Antibody Recognition of a DUF4440 Domain-Containing Protein

Target, a DUF4440 domain-containing protein: MIEEQLKKQFQQIENNFNIAVISNKVDEIKKCITSDWVLVDSQGGIIPQEGFFKVLEQGSLTHSTMTKEILRVKVYGDIALVTGRGQNTGTWQGQPLEADEWITDVYKKENDQWLCVLTHLTPVKK

Starting design, an antibody Fv of heavy (HC) and light (LC) variable domains, each numbered sequentially from its first residue: VH: QVQLKQSGAELMKPGASVKISCKATGYTFNSPVMEWVKQRPGHGLEWIGEIFLGNQKANYNEKFKGKATLTADTSSNTAYMQLSSLTSEDSAVYYCARPIPIKRRFYIWAFFAFWGQGTSVTVSS VL: DIQLTQSPASLSASVGETVTITCRASGNSYSRFAWYQQKQGKSPQLLVYNDYKLADGVPSRFSGSGSGTQYSLKINSLQPEDFGNYYCQHSNFSSTTFGGGTKLELK

In silico complex, binder last:
């Protein structure tokens, strides 16, 4: 029961995060993350948020659709590990982009809000 | 094959402005970025900045803010750099360059695979 | 801002020798390195990028190595066409910095 409530809670948090990313607006994304958030990509390694924002602001990266289905939530005090499968579409340097990924988001609770500190992406292989 | 062709040498007076062009040919769906680099005699290479041709957004080395202005004309695949308020410190060879095209998303680094021939700017008294 | 120290500033060597040029950065947060060759009166040419990857058409006698804040370019068995100037480059998400250069001369 408590685990299902946590899944529902973090599904809403992830949905709001996805809406912010789809907006392609840095200020909306910043509302969902800590000041030290990083993205870990299978090919690019650790991408600091400033690098992620650079490629969005320059128009090299856009997102059009994004979904995440949460499969596992574990809470350790004020830290949450939220793992699921996500799909997104958009463009990279003007070319169509599709992704299907195992995603772990690490959240930290600050002032009664869960903010993402790390997003780790693993491509789904077929 | 990508080729970058720059405008010719310029002899300028102090206080004037100069605009250098860089036309890309043979370029296909790669990173739409043009880089600019300064080289003075006896000095190394200095990165000036970059411009994204699609949205014309520029990112400048802080040292060159107010000195250099980057623009582009996407219909002609031509990028421009204007240098204002010229002094003898602006006498240099200026290069345009393009990074290696990387198709992987989130690639944040730039390494300059394609270079123009250089444009010599000489500021005389 | 990243300071990039390249050494030596000049180097004399004979054809067939092996030389190493070193580049040290003041920091390495989210950074990758490259090496360029510039011959007299010519534009720079990319040799090594993404720390260790040879650019297309670059002979295998060139190699990049290093980690952290110190990177090196090694040239095995120098050829006559290898003499000229060499520059390292540091790249991160916000900026690019070049080293001061190394002039490689025939002894």
């Amino acid at each position: 029961m408590i685990e299902e409530q946590l899944k529902k809670q973090f599904q809403q948090i992830e949905n709001n995060f996805n809406i912010a990313v789809i907006s392609n607006k840095v200020d909306e994304i910043k509302k969902c993350i800590t000041s030290d958030w990083v993205l870990v990509d299978s090919q690019g390694g650790i991408i600091p948020q400033e690098g992620f924002f650079k490629v969005l602001e320059q128009g090299s990266l856009t997102h059009s659709t994004m979904t995440k289905e949460i499969l596992r939530v574990k809470v350790y005090g004020d830290i949450a590990l939220v793992t699921g499968r996500g799909q997104n579409t958009g463009t990279w340097q003007g070319q169509p982009l599709e992704a299907d990924e195992w995603i772990t988001d690490v959240y930290k609770k600050e002032n009664d809000q869960w903010l993402c500190v790390l997003t780790h992406l693993t491509p789904v292989k077929k | 094959q990508v080729q970058l062709k720059q405008s010719g040498a310029e002899l300028m007076k102090p206080g004037a402005s100069v605009k250098i062009s860089c036309k890309a040919t043979g370029y296909t769906f790669n990173s739409p970025v043009m880089e600019w680099v300064k080289q003075r005699p006896g000095h190394g290479l200095e990165w000036i900045g970059e411009i994204f041709l699609g949205n014309q957004k520029a990112n400048y080395n802080e040292k060159f803010k107010g000195k250099a202005t980057l623009t582009a004309d996407t219909s002609s695949n031509t990028a421009y750099m204007q240098l204002s308020s010229l002094t003898s410190e602006d006498s240099a060879v200026y290069y345009c360059a393009r990074p290696i095209p990387i198709k992987r998303r989130f690639y944040i680094w730039a390494f300059f695979a394609f270079w123009g021939q250089g444009t010599s700017v000489t500021v005389s008294s | 801002d990243i300071q990039l120290t390249q050494s030596p500033a000049s180097l004399s060597a004979s054809v067939g020798e092996t030389v190493t040029i070193t580049c040290r950065a003041s920091g390495n947060s989210y950074s990758r390195f490259a090496w360029y060759q510039q011959k007299q009166g010519k534009s720079p040419q990319l040799l090594v990028y993404n720390d260790y990857k040879l650019a297309d058409g670059v002979p295998s006698r060139f190699s990049g190595s290093g980690s952290g804040t110190q990177y090196s370019l090694k040239i095995n068995s120098l050829q006559p066409e290898d003499f000229g100037n060499y520059y390292c480059q540091h790249s991160n998400f916000s900026s690019t910095t070049f080293g001061g250069g190394t002039k490689l001369e025939l002894k």

All structures and all changes in binding described here were computed, and none was confirmed by measurement.

1. The first design carried two substitutions in CDR-H3, P to Q at HC position 101 and Y to S at HC position 107. It was more likely to bind than the starting design, by the model, and became the parent. P101 had made no lasting contact with the target, whereas the side chain of Q101 hydrogen-bonded to the backbone of target Q93. Position 107 stayed at the margin of target V55 and W92 with either residue. A polar side chain at 101 probably helped, although neighboring contacts also moved: HC F52 gained target K54, while HC R104 lost its backbone hydrogen bond to target W92.

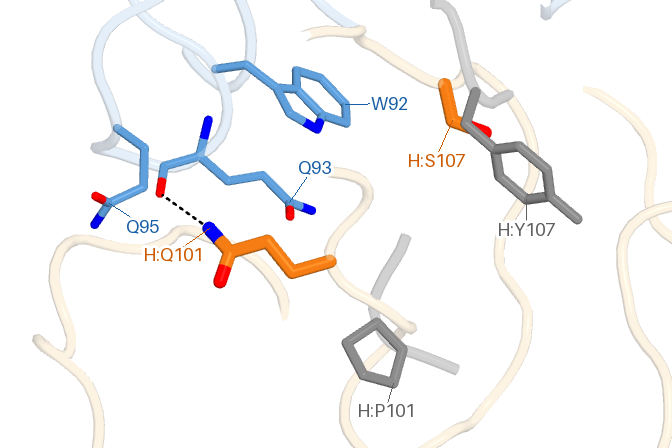
HC P101Q and Y107S in CDR-H3, with the old side chains in gray, the new ones in orange and target residues W92, Q93 and Q95 in blue. In every panel, a dashed line is a polar contact in that particular model; the text follows the consensus of the predictions, so the two can differ.

2. The next design combined F to Y at HC position 106 with two CDR-L1 substitutions, Y to Q at LC position 30 and R to L at LC position 32. Its predicted binding was far weaker, and the parent was kept. In the parent, HC F106 sat among target L39, I47, F52, V55, L61 and W92. LC Y30 lay against target I46 and P48, and the side chain of LC R32 hydrogen-bonded to the backbone of target G44. The model could not place the new design reliably, so no new contacts can be described. The hydroxyl of tyrosine may have suited the largely hydrophobic surroundings of position 106 poorly, but the three effects cannot be separated.

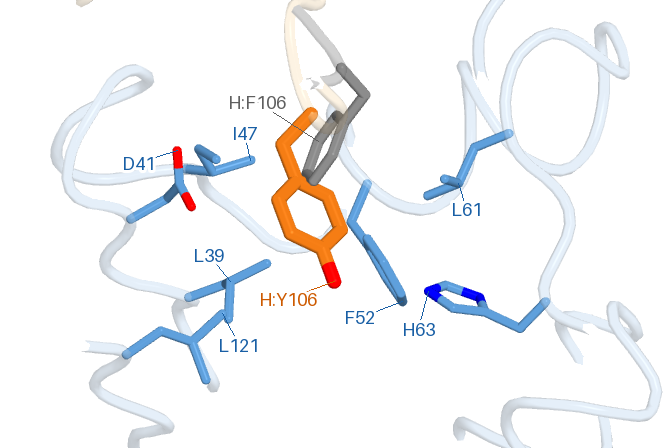
HC F106Y in CDR-H3, shown with target residues L39, D41, I47, F52, L61, H63 and L121.

3. Three substitutions followed: I to F at HC position 102, R to D at HC position 105, and F to Y at LC position 93. The design was inferior to the parent by the score and was set aside. HC R105 had formed a salt bridge with target D41, lain against D41 and Q43, and hydrogen-bonded through its backbone to target W92. D105 kept only the contact with Q43, while F102 took up a backbone hydrogen bond to W92. LC Y93 preserved every contact of F93, with target P48, E50 and G51 and, through its backbone, K54. The likeliest reason is charge, since an aspartate at 105 cannot form a salt bridge with another aspartate.

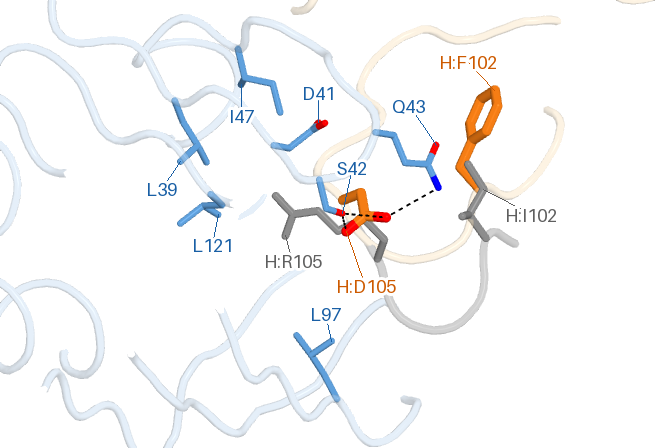
HC R105D and I102F in CDR-H3, shown with target residues including L39, D41, Q43, I47 and L97.

4. Here Q became N at HC position 101, Y became F at LC position 30, and S became K at LC position 94. The set was expected to reduce affinity, and the parent stood. HC N101 came near target Q93 without the hydrogen bond that Q101 had made, perhaps because its side chain is shorter. LC F30 held the same contacts with target I46 and P48 as Y30 had. LC K94 reached only the edge of target K54, another positively charged residue. Which substitution did the harm is unresolved.

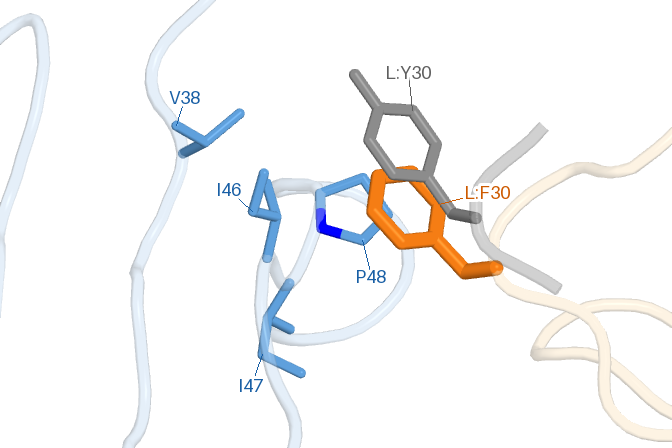
LC Y30F in CDR-L1, shown with target residues V38, I46, I47 and P48.

5. This design paired N to A at HC position 55 in CDR-H2 with I to L at HC position 108 in CDR-H3 and Y to I at LC position 30. By the model it was far less likely to bind than the parent, which was retained. The side chain of HC N55 had hydrogen-bonded to the backbone of target E57; A55 instead rested against target Q58. HC L108 kept target G51 and gained V55 but gave up I47 and P48. LC I30 still covered I46 and P48. Loss of the N55 hydrogen bond, which alanine cannot replace, is a plausible contributor, though not an isolated one.

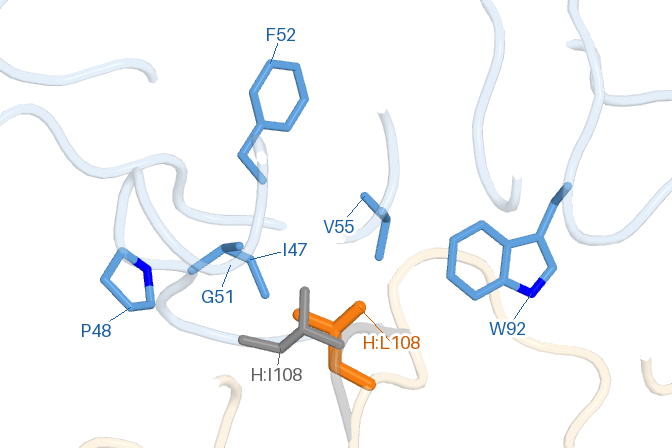
HC I108L in CDR-H3, shown with target residues I47, P48, G51, F52, V55 and W92.

6. Two basic residues were substituted next, K to L at HC position 57 in CDR-H2 and R to K at LC position 32. Predicted binding was essentially unchanged, and the parent was not replaced. HC K57 had lain at the margin of target E57, whereas L57 settled against target Q58. LC K32 lost the side-chain hydrogen bond to the backbone of target G44. The new contact may have offset the lost one, but the whole binder also shifted on the target, so the comparison is loose.

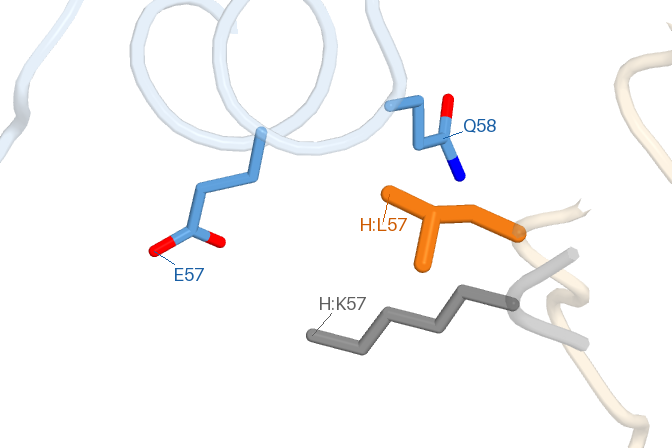
HC K57L in CDR-H2, shown with target residues E57 and Q58.

7. The substitutions here were S to E at HC position 31 in CDR-H1, F to G at HC position 106, and R to H at LC position 32. Affinity was expected to fall sharply, and the parent remained. HC G106 kept only a marginal contact with target I47 in place of the broad hydrophobic contact made by F106. HC E31 stayed at the edge of target Q93, as S31 had, and LC H32 came close to G44 without the hydrogen bond. Glycine has no side chain to fill the space left by phenylalanine, which probably accounts for much of the loss.

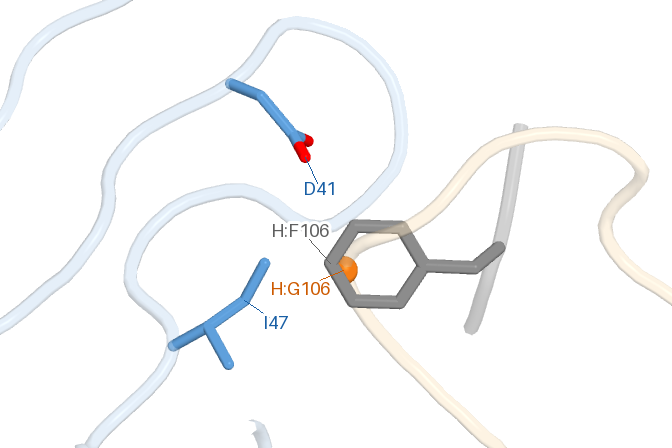
HC F106G in CDR-H3, with the old binder laid onto the new pose and target residues D41 and I47 shown.

8. In CDR-H2, E was changed to L at HC position 50 and G to N at HC position 54. The design scored as inferior, and the parent was kept. HC E50 had formed a salt bridge with target K54; L50 made no lasting contact. HC N54 merely approached target G94, where G54 had been near Q58. The hydrogen bond from HC N55 to the backbone of target E57 also disappeared. An uncharged leucine cannot pair with a lysine, which offers a reasonable explanation.

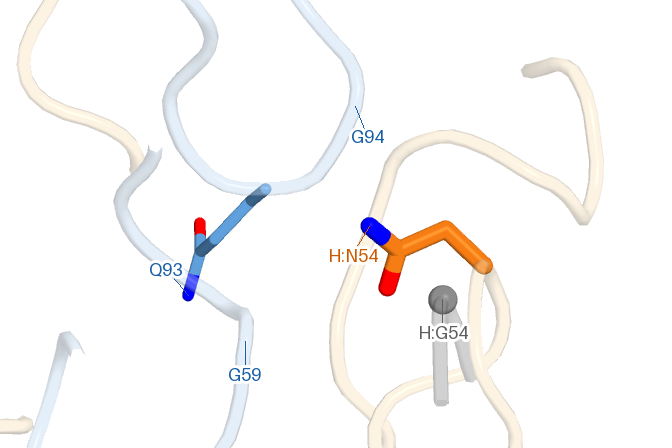
HC G54N in CDR-H2, with the old binder laid onto the new pose and target residues G59, Q93 and G94 shown.

9. Two CDR-H3 substitutions came together, I to E at HC position 102 and R to P at HC position 105. Predicted binding was weaker than the parent's, so neither was carried forward. HC P105 lay against target W92 and L97 but lost the salt bridge with D41, the contact with Q43 and the backbone hydrogen bond to W92. HC E102 supplied a backbone hydrogen bond to W92 of its own. The missing positive charge at 105 is the probable weakness.

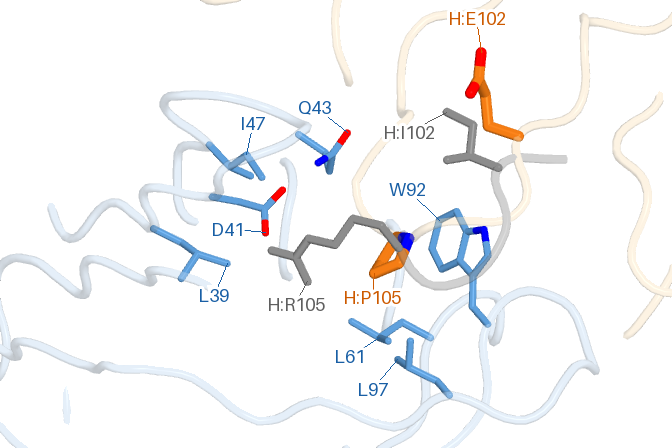
HC R105P and I102E in CDR-H3, shown with target residues including D41, Q43, I47, W92 and L97.

10. R to I at HC position 105 was combined with R to Y at LC position 32. The result was far inferior by the score, and the parent was unchanged. HC I105 found hydrophobic contacts with target W92 and L97 but, being uncharged, could not keep the salt bridge with D41. LC Y32 lost the link to G44, and HC I108 drew away from target I47 and P48. The lost charge again seems the likeliest cause, though the light-chain change may have contributed.

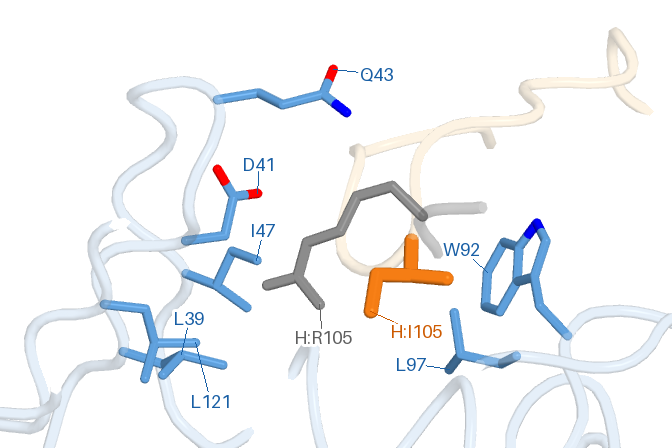
HC R105I in CDR-H3, shown with target residues including D41, Q43, I47, W92 and L97.

11. This design carried F to Q at HC position 52 in CDR-H2 and Q to N at HC position 101. It was less likely to bind than the parent, by the model, and was not adopted. HC F52 had rested against target K54 and Q58; Q52 only skirted Q58, G59 and S60. HC N101 lost the hydrogen bond to the backbone of target Q93. Glutamine lacks the broad aromatic face of phenylalanine, which may explain part of the decline.

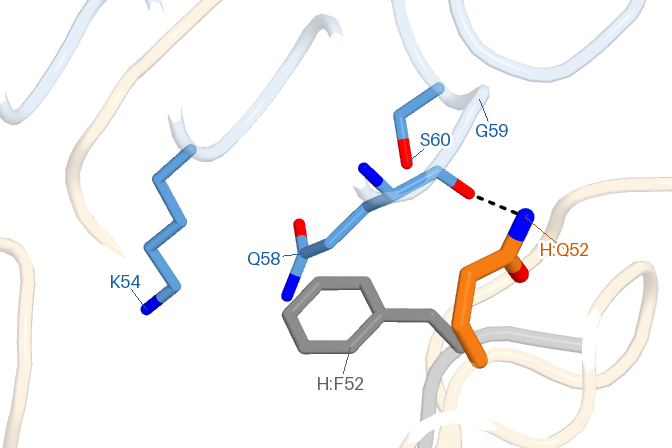
HC F52Q in CDR-H2, shown with target residues K54, Q58, G59 and S60.

12. Three heavy-chain substitutions were made at once: P to L at position 32 and V to E at position 33, both in CDR-H1, and R to G at position 104 in CDR-H3. The design was superior to the parent by the score and replaced it. HC E33 formed a hydrogen bond with target Q93, where V33 had only neared S60. HC L32 gave up the contacts of P32 with S60 and Q93, and position 104 remained marginal to target L97. The gain plausibly came from placing a polar side chain beside a polar glutamine, but no design tested E33 alone.

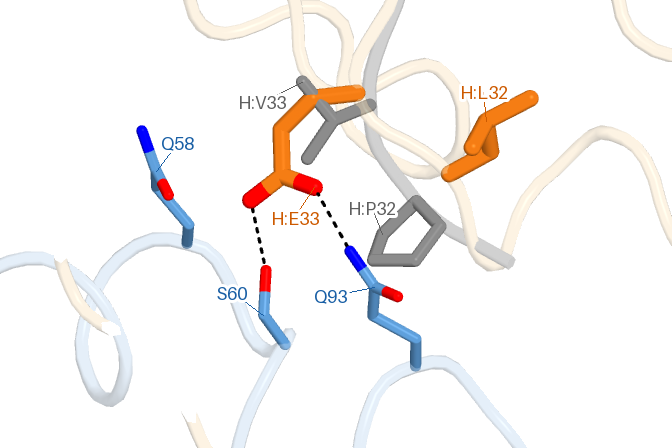
HC P32L and V33E in CDR-H1, shown with target residues Q58, S60 and Q93.

13. Built on that new parent, the next design changed three neighbors in CDR-H3: R to M at HC position 105, F to W at HC position 106, and S to R at HC position 107. Affinity was expected to be lower, and the parent was retained. HC M105 kept the contact with target Q43 and the backbone hydrogen bond to W92, and W106 touched the same six residues as F106. R107 stayed marginal, and HC I108 lost target V55. These contacts explain little; the bulkier tryptophan may simply have fitted less well.

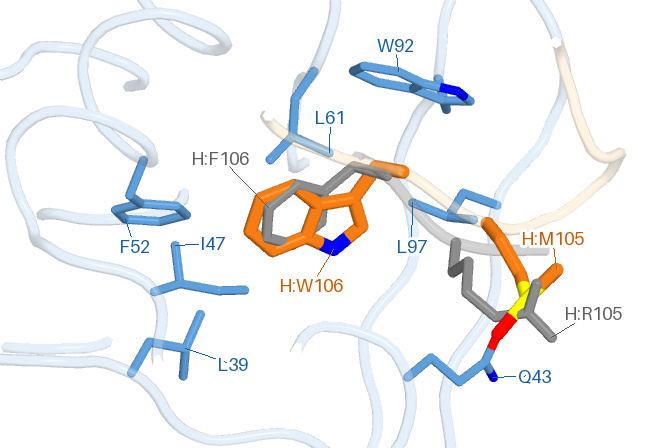
HC F106W and R105M in CDR-H3, shown with target residues including L39, Q43, I47, F52, L61 and W92.

14. F to E at HC position 52, R to Q at HC position 105 and S to H at LC position 94 made up this design. Predicted binding was far weaker, and the parent stood. HC E52 still lay against target Q58, and Q105 kept both the contact with Q43 and the backbone hydrogen bond to W92. LC H94 lost only a marginal approach to K54. The contacts therefore do not account for the size of the drop, although replacing an aromatic ring with a charged acid at 52 is a possible factor.

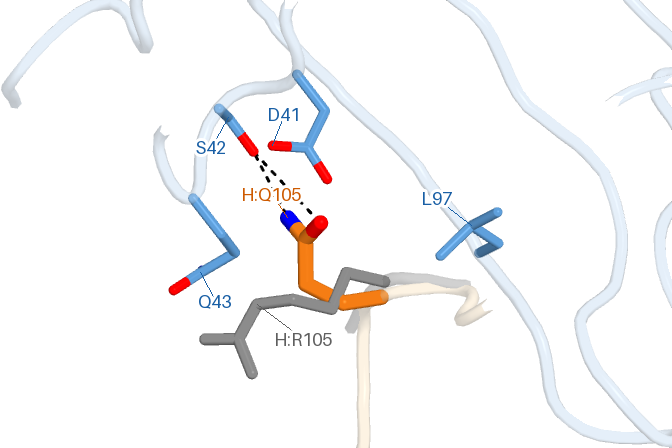
HC R105Q in CDR-H3, shown with target residues D41, S42, Q43 and L97.

The best design overall was the one from paragraph 12, with HC substitutions P32L, V33E, P101Q, R104G and Y107S. Its predicted binding was far stronger than that of the starting design: VH: QVQLKQSGAELMKPGASVKISCKATGYTFNSLEMEWVKQRPGHGLEWIGEIFLGNQKANYNEKFKGKATLTADTSSNTAYMQLSSLTSEDSAVYYCARPIQIKGRFSIWAFFAFWGQGTSVTVSS VL: DIQLTQSPASLSASVGETVTITCRASGNSYSRFAWYQQKQGKSPQLLVYNDYKLADGVPSRFSGSGSGTQYSLKINSLQPEDFGNYYCQHSNFSSTTFGGGTKLELK

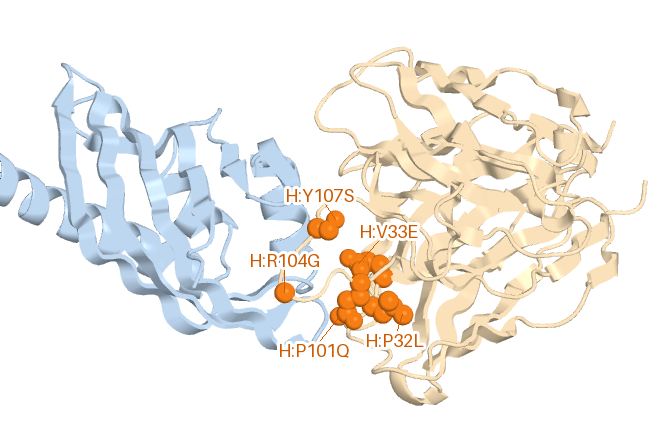
The whole final complex, with the target in pale blue, the binder in pale orange and the side chains that differ from the start as orange spheres.

For this target, the predictions favor phenylalanine at HC 106, surrounded by target L39, I47, F52, V55, L61 and W92; designs with Y, G or W there all scored lower. They favor arginine at HC 105, near target D41 and Q43, over D, P, I, M or Q, even where the modelled contacts survived. In CDR-H2, they favor an acid at HC 50 to pair with target K54, an aromatic residue at HC 52 against Q58, and asparagine at HC 55 to hydrogen-bond with the backbone at E57 or Q58. Near target Q93, polar side chains are favored at HC 33 and 101, with Q preferred to N at 101, though the hydrogen bond from Q101 was not among the lasting contacts of the final model.

The light chain gives less certain guidance. Position 30 needs a side chain that can cover target I46 and P48, and F93 suits P48, E50 and G51. The hydrogen bond from R32 to G44 appears useful but not essential, since one design lost it without a clear penalty. The changes to avoid are a lost charge at HC 50 or 105, a lost aromatic ring at HC 52, and a polar or missing side chain at HC 106. Because substitutions were always tested in groups, each of these lessons remains an inference.